# Varying a nanobody against an archaeal AsnC/Lrp domain

The surface covered by the nanobody consisted of two helical stretches and their neighbouring loops, where small side chains and exposed backbone lay among charged residues. It belonged to an archaeal protein containing the ligand-binding domain of the AsnC/Lrp transcription regulators.

Target sequence: MQSGISVFIGAVTDEKIKTANIVASIRPVKGVKTIYELTGTLDLLIFAQSDSLHEINNLVEAVRACGGVKETTTYIVLESTENKQ

Starting nanobody: QVQLQESGGGLVQAGGSLRLTCALSERISNLYVMGWFRQPPGKEREFVASLNIAEGITHYTDSVKGRFTISRDNAENTLYLQMNSLKTEDTAVYYCAALLYDRSTGTVSLLYWGQGTQVTVSS

A model of the two together, with the target as the first chain:
Amino acid sequence: MQSGISVFIGAVTDEKIKTANIVASIRPVKGVKTIYELTGTLDLLIFAQSDSLHEINNLVEAVRACGGVKETTTYIVLESTENKQ
Amino acid sequence: QVQLQESGGGLVQAGGSLRLTCALSERISNLYVMGWFRQPPGKEREFVASLNIAEGITHYTDSVKGRFTISRDNAENTLYLQMNSLKTEDTAVYYCAALLYDRSTGTVSLLYWGQGTQVTVSS
């Protein structure tokens, strides 16, 4: 069941740490739904959901505390459009 | 209820050392990660260091690597941050943080923060 606010967290990771280990450390964080490993300037894109903006901040801080994440950028989802084909 | 209390901050000259202590109010069996963040004057709070409890693996932000050491005393329920070769840009309020497993769901959710301790590095 979707609740509250959806966010994407873009992350740049420490290249000296195996990405799989970083992903594993983030997976148990409450609210994290999907972790995408990307090509390009970001290394991870994390889809997460939370009940409030306050909890979003806590979620982002928890992701950073798991280690191996050098920078994060939080994108609050304002609206989504599903292409049902 | 878990409470975190930092201590050990103060005024120090550049090149000096300080040891920060974070005391937990009780022994906690469901710790996932403990760490330190800092908030420099006029800036957002930033990650400094963390310790994964189960694996003992540490992480540091680039600017403190080789100068800061995070460690933990399980018997005393205490987290430390040893800060050596301090620089003026290390001036900040330092916060201790703890992530816990939620035993009912198996997820990590219970992020706790201390009140912060001021570290001021003068030239």

All structures and changes in binding were predicted by computer, and none was measured at the bench. Numbering runs sequentially along each chain, without an antibody scheme.

At the start, binder Val33, Phe37, Phe47, Ser50 and Leu99 surrounded target Ala65, while CDR3 ran along target Pro28 to Lys30. Framework residues Arg45 and Lys65 formed salt bridges with target Glu61 and Asp14, respectively. Each candidate was made from, and compared with, the best nanobody so far, called the incumbent.

## 1. Position 32

The first candidate had histidine in place of Tyr32, a CDR1 residue that hydrogen-bonded to the backbone of target Ser25 and rested against target Pro28. The modelled interface deteriorated. Histidine kept the hydrogen bond but left the proline, a loss that apparently outweighed new CDR2 contacts with target Ile17, Asn21 and Ser25.

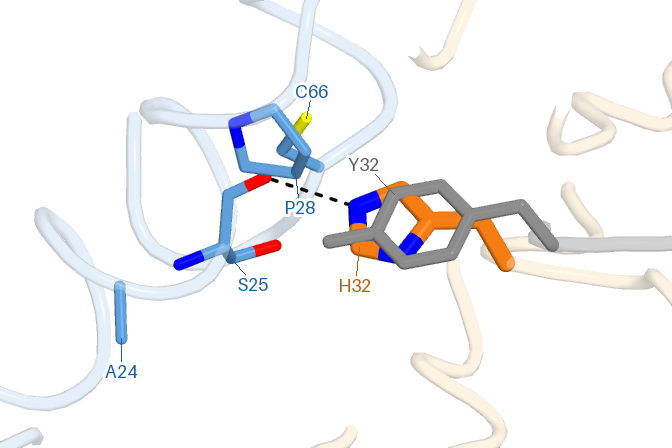
Histidine (orange) in place of Tyr32 (gray), with target Ser25 and Pro28 (blue). Each close-up shows one of several predicted models, with close polar atoms joined by dashes; the text follows the consensus of the predictions, so the two can differ.

## 2. Position 52

In CDR2, leucine went in place of Asn52, which had no stable partner on the target. The modelled interface improved, and this candidate became the incumbent. Leucine lay against target Cys66, whose largely nonpolar side chain probably suited a hydrocarbon better than an amide.

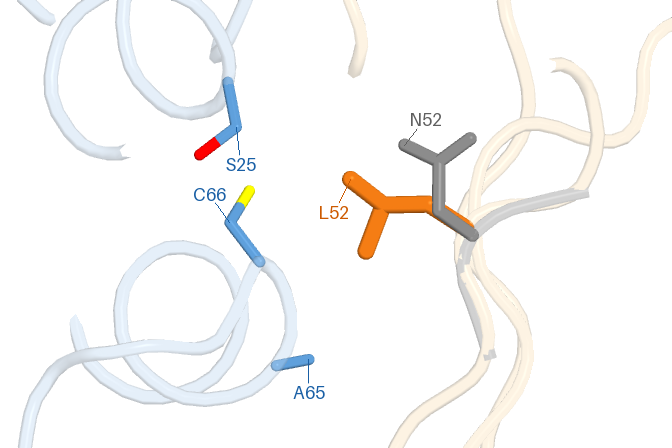
Leucine in place of Asn52, with target Ser25, Ala65 and Cys66.

## 3. Position 32

Phenylalanine in place of Tyr32 removed the hydroxyl from the ring that met target Ser25 and Pro28. The modelled interface deteriorated sharply, and no reliable pose emerged. Together with the histidine result, this suggested that the position needed both a hydrogen-bond donor and a ring reaching the proline.

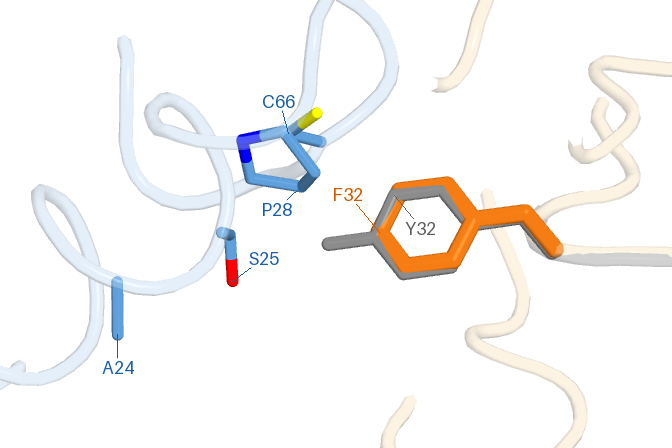
Phenylalanine in place of Tyr32, with target Ser25 and Pro28.

## 4. Position 101

This candidate carried leucine in place of Tyr101, a CDR3 residue that only grazed target Pro28. A large deterioration of the modelled interface followed. Leucine made no lasting contact, although losing so light a touch hardly explained the size of the effect.

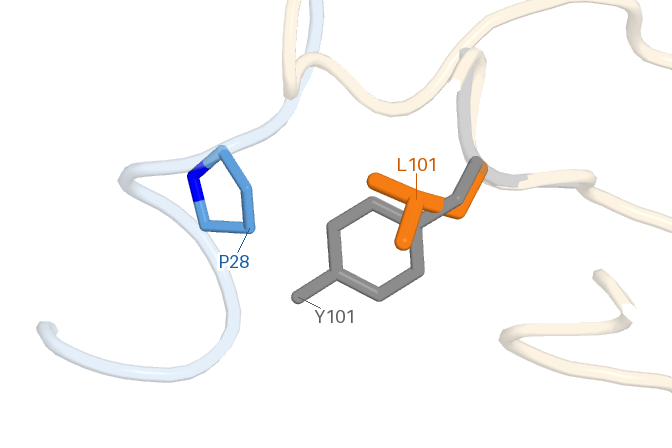
Leucine in place of Tyr101, with target Pro28.

## 5. Positions 52, 59 and 111

Three changes came together: phenylalanine in place of Leu52, asparagine in place of His59 and tyrosine in place of Leu111. The leucines had touched target Cys66 and Asn58, respectively, while the histidine met target Gly67 and hydrogen-bonded to the backbone of target Gly68.

The modelled interface deteriorated greatly. Phenylalanine added contact with target Ser25, asparagine bonded to the backbone of target Cys66 instead, and tyrosine stayed on target Asn58. Binder Val33 lost target Ala65, perhaps because added bulk shifted the fit, but no single change could be blamed.

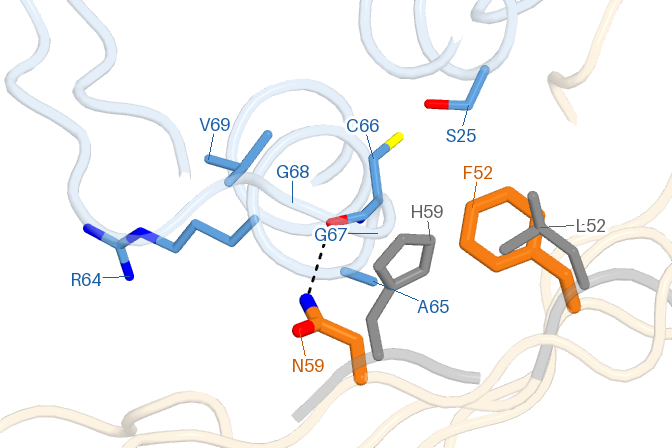
Asparagine in place of His59 and phenylalanine in place of Leu52, with target Ser25, Cys66, Gly67 and Gly68.

## 6. Position 101

Serine was tried in place of Tyr101, whose side chain brushed target Pro28. The modelled interface deteriorated severely, leaving the nanobody's placement uncertain. Since neither leucine nor serine could substitute, an aromatic ring seemed important here.

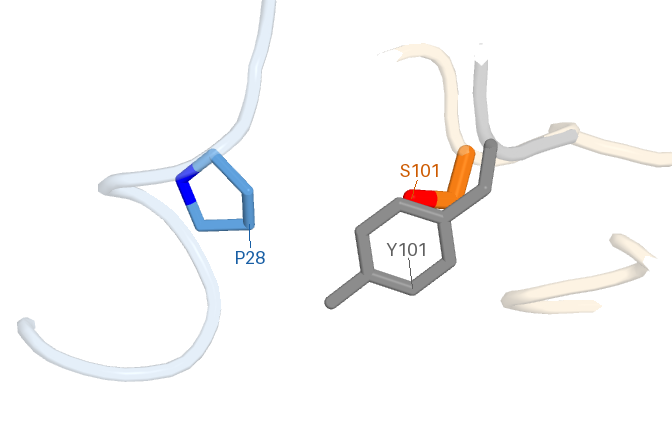
Serine in place of Tyr101, overlaid on the earlier pose beside target Pro28.

## 7. Position 101

Tryptophan in place of Tyr101 altered the same light contact with target Pro28. The modelled interface improved, and the change was carried forward. Tryptophan settled against the proline, probably because its broader aromatic face covered that ring more fully.

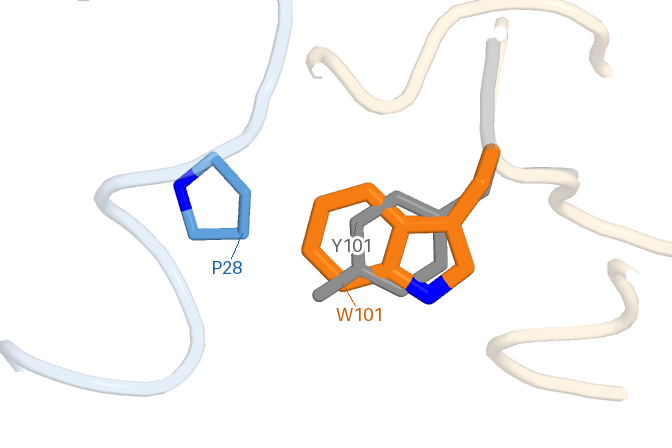
Tryptophan in place of Tyr101, with target Pro28.

## 8. Positions 32, 33 and 108

This candidate combined tryptophan in place of Tyr32, threonine in place of Val33 and glycine in place of Val108. Binder Tyr32 had engaged target Ser25 and Pro28, and binder Val33 touched target Ala65. In CDR3, Val108 leaned on target Pro28 and made backbone-to-backbone hydrogen bonds with it and target Lys30.

The modelled interface deteriorated steeply, with no dependable pose. Crowding, added polarity or a looser CDR3 could each have contributed.

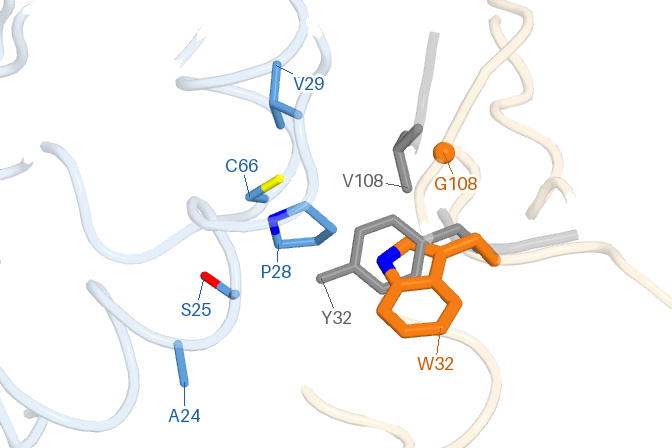
Glycine in place of Val108 and tryptophan in place of Tyr32, overlaid on the earlier pose with target Ser25, Pro28 and Val29.

## 9. Position 50

Tyrosine went in place of Ser50, a CDR2 residue that sat against target Ala65 and hydrogen-bonded to its backbone. The modelled interface deteriorated by a wide margin. The complex could not be placed with confidence, plausibly because this close approach left no room for a ring.

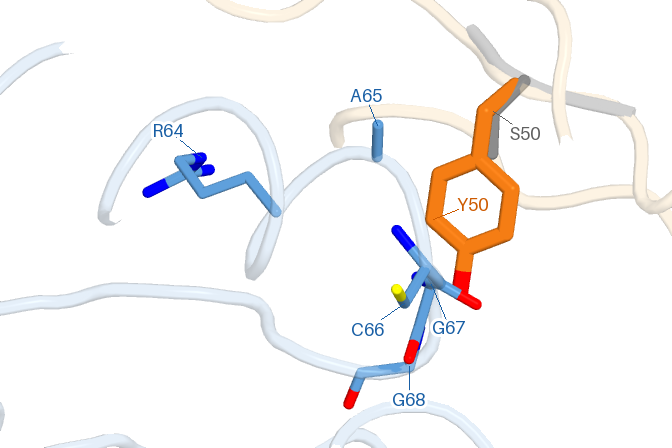
Tyrosine in place of Ser50, overlaid on the earlier pose with target Arg64 to Gly68.

## 10. Position 58

Proline in place of Thr58 changed a CDR2 residue with no consistent target contact. The modelled interface held about level, and the incumbent stayed. Proline found no partner either, and the backbone apparently tolerated its rigidity.

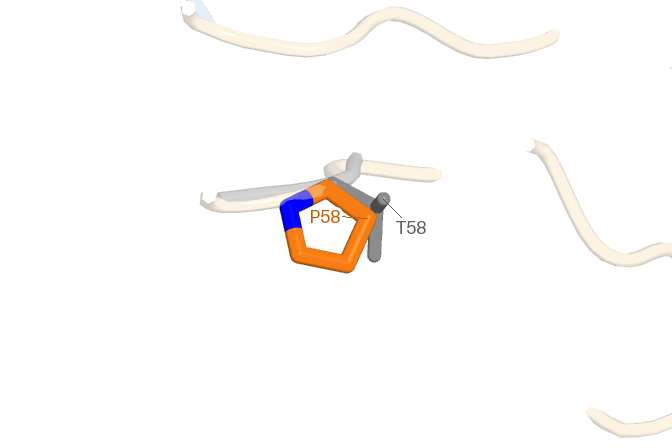
Proline in place of Thr58, with no target residue near enough to draw.

## 11. Position 108

Threonine was put in place of Val108, which rested on target Pro28 and paired with the target backbone there and at Lys30. The modelled interface deteriorated sharply, and no trustworthy pose remained. Threonine resembles valine in shape, so the likely cost was a hydroxyl where nonpolar packing was needed.

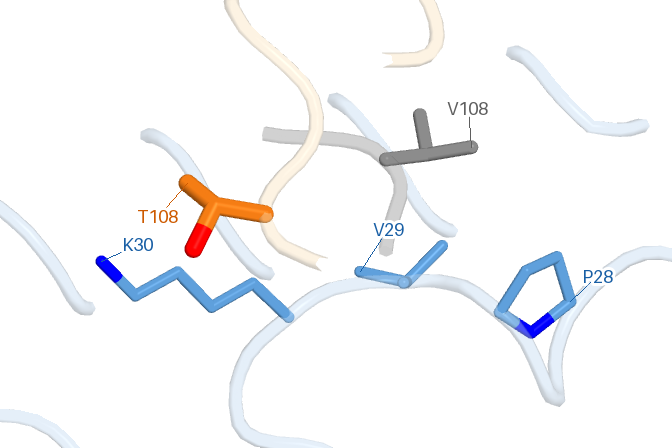
Threonine in place of Val108, overlaid on the earlier pose with target Pro28 to Lys30.

## 12. Positions 33, 101 and 107

The changes were alanine in place of Val33, tyrosine in place of Trp101 and tyrosine in place of Thr107. The old residues touched target Ala65, Pro28 and Lys30, respectively.

The modelled interface deteriorated. Of those contacts only the last survived, and binder Asp62 came near the like-charged target Asp14. Undoing candidate 7 probably contributed, while the other changes' shares remained unknown.

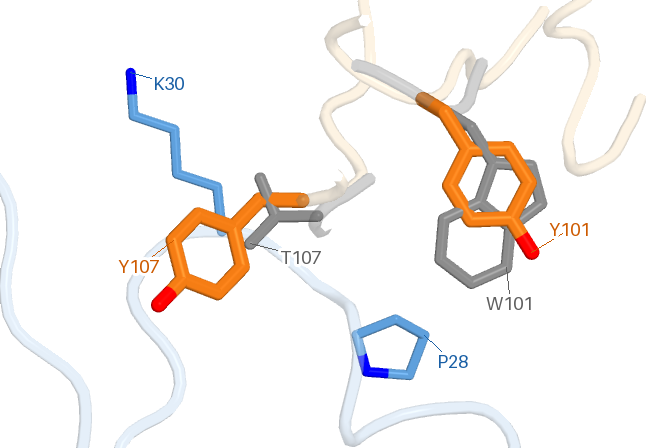
Tyrosines in place of Thr107 and Trp101, with target Pro28 and Lys30.

## 13. Positions 58, 59 and 99

This candidate had proline in place of Thr58, phenylalanine in place of His59 and asparagine in place of Leu99. The threonine had lacked a partner, the histidine engaged target Gly67 and Gly68, and the CDR3 leucine touched target Ala62.

The modelled interface improved, and all three changes were kept. Phenylalanine gave up the backbone hydrogen bond but lay against target Ile17 and Gly67, while asparagine only skimmed target Ala62. Binder Thr107 and Ser109 left target Lys30, and binder Leu110 gained target Glu55, Asn58 and Leu59. Proline alone had been neutral, so the gain probably involved one or both of the other changes.

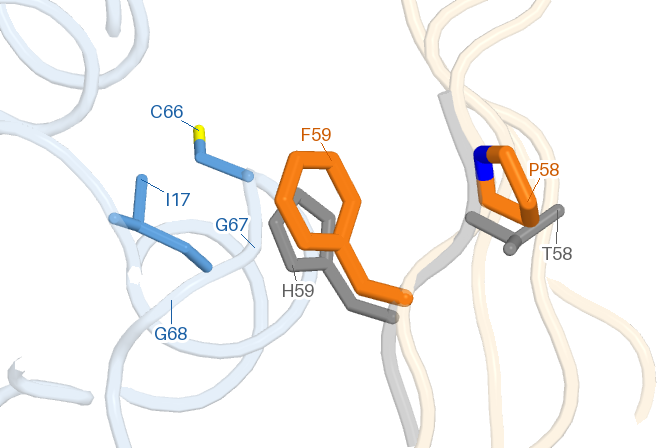
Phenylalanine in place of His59 and proline in place of Thr58, with target Ile17, Gly67 and Gly68.

## 14. Position 110

Serine in place of Leu110 shortened the CDR3 side chain spanning target Glu55, Asn58 and Leu59. The modelled interface deteriorated. Serine only brushed target Asn58, and contacts gained elsewhere with target Val29, Lys30 and Cys66 apparently could not replace the packing along the helix.

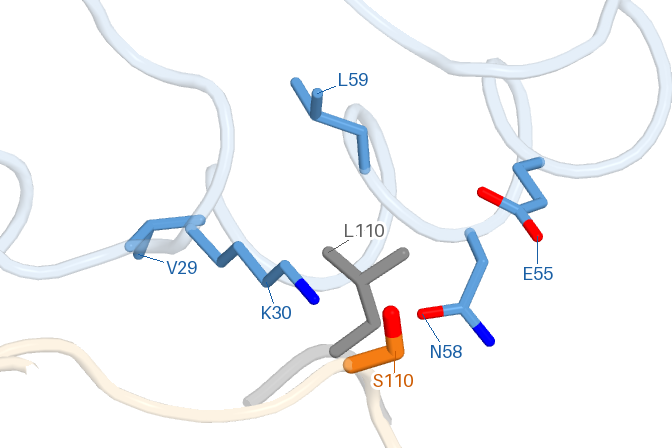
Serine in place of Leu110, with target Glu55, Asn58 and Leu59.

## 15. Position 50

Isoleucine went in place of Ser50, the hydrogen-bond partner of target Ala65. The modelled interface deteriorated greatly, giving no credible pose. As with tyrosine, a bulky side chain seemed unable to stand in for a small donor.

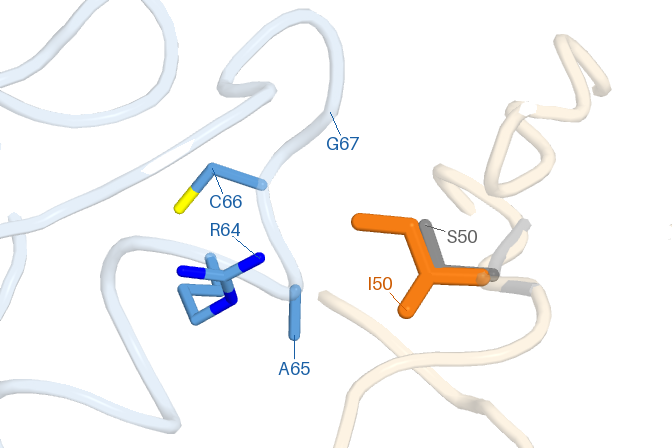
Isoleucine in place of Ser50, overlaid on the earlier pose with target Arg64 to Gly67.

## 16. Position 59

Tyrosine in place of Phe59 added a hydroxyl to the ring on target Ile17 and Gly67. The modelled interface was essentially unchanged, so phenylalanine stayed. Tyrosine kept both contacts and added target Cys66 and Gly68, suggesting that the shared ring did the useful work.

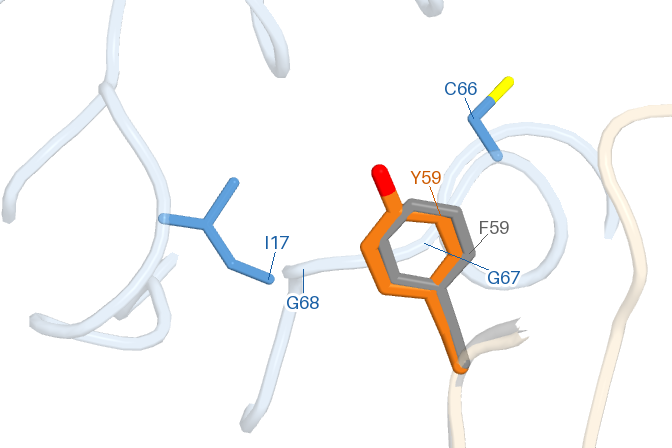
Tyrosine in place of Phe59, with target Ile17 and Cys66 to Gly68.

## 17. Position 110

Valine was tried in place of Leu110, which covered target Glu55, Asn58 and Leu59. The deterioration of the modelled interface was large. Valine reached only the asparagine. Like serine, it was probably too short, though the contacts did not explain its greater cost.

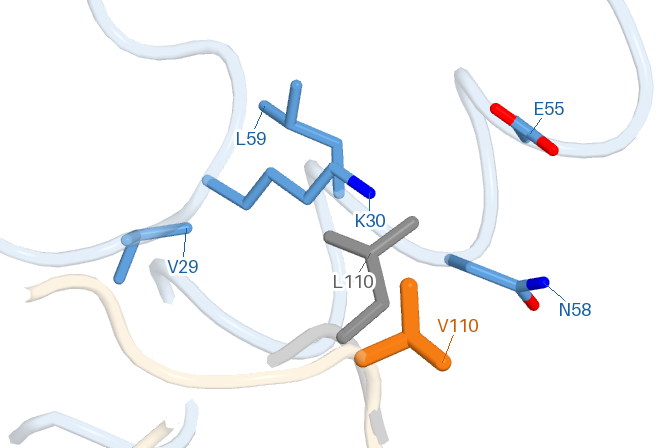
Valine in place of Leu110, with target Glu55, Asn58 and Leu59.

## 18. Positions 52, 110 and 111

This candidate had valine in place of Leu52, valine in place of Leu110 and lysine in place of Leu111. The first leucine now only grazed target Cys66, and the second covered target Glu55, Asn58 and Leu59. The third lay on target Glu61, Ala62 and Ala65, its backbone hydrogen-bonded to target Asn58.

The modelled interface deteriorated severely, and the pose became unreliable. Valine at 110 had been costly alone and may have sufficed, so the other changes could not be judged.

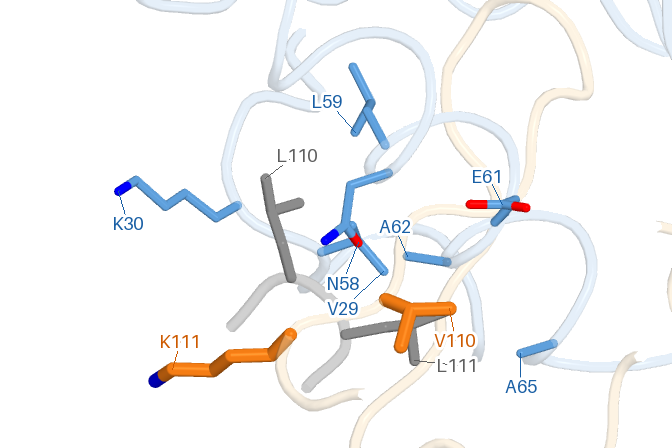
Valine in place of Leu110 and lysine in place of Leu111, overlaid on the earlier pose with target Asn58, Leu59, Glu61 and Ala62.

## 19. Positions 32, 52 and 59

Tryptophan in place of Tyr32 accompanied phenylalanine in place of Leu52 and tyrosine in place of Phe59. The old tyrosine engaged target Ser25 and Pro28, the leucine skimmed target Cys66, and the phenylalanine met target Ile17 and Gly67.

The modelled interface deteriorated sharply. Tryptophan kept the proline contact without the hydrogen bond, position 52 lost contact, and position 59 kept its partners. A salt bridge from binder Asp62 to target Lys70 also disappeared. Since tyrosine at 59 had been neutral alone, suspicion fell on the other two changes.

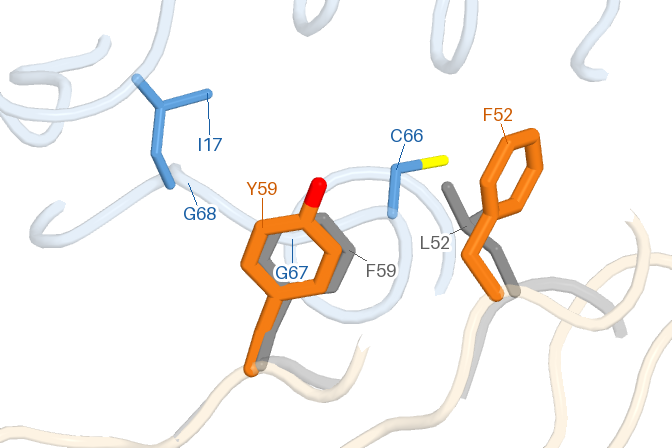
Tyrosine in place of Phe59 and phenylalanine in place of Leu52, with target Ile17, Cys66 and Gly67.

## The resulting design

Candidate 13 was the best overall, with a confidently modelled interface that was greatly improved over the start. It carried leucine in place of Asn52, proline in place of Thr58, phenylalanine in place of His59, asparagine in place of Leu99 and tryptophan in place of Tyr101.

Final nanobody: QVQLQESGGGLVQAGGSLRLTCALSERISNLYVMGWFRQPPGKEREFVASLLIAEGIPFYTDSVKGRFTISRDNAENTLYLQMNSLKTEDTAVYYCAANLWDRSTGTVSLLYWGQGTQVTVSS

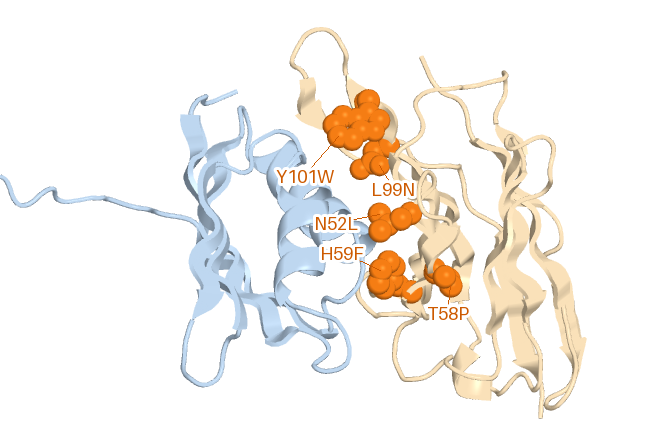
The final complex, with the target pale blue, the binder pale orange and the changed side chains as orange spheres.

## What this target wants from a binder

The predictions favored nonpolar packing combined with hydrogen bonds to the target's backbone. Around target Pro28, they preferred binder Tyr32 with its ring and hydroxyl, a broad aromatic at 101 and nonpolar Val108. At target Ala65, they favored the binder's small, hydrogen-bonding Ser50, with Val33, Phe37, Phe47 and Leu111 sharing that contact.

Further out, they favored leucine at 52 near target Cys66, phenylalanine or tyrosine at 59 over target Ile17 and Gly67, and leucine's reach at 110 along the helix. Salt bridges from binder Arg45, Asp62 and Lys65 completed the interface but were never tested directly.

The predictions argued against bulk at binder position 50, losing either the hydrogen bond or the proline contact at 32, non-aromatic residues at 101, polarity at 108 and shorter side chains at 110.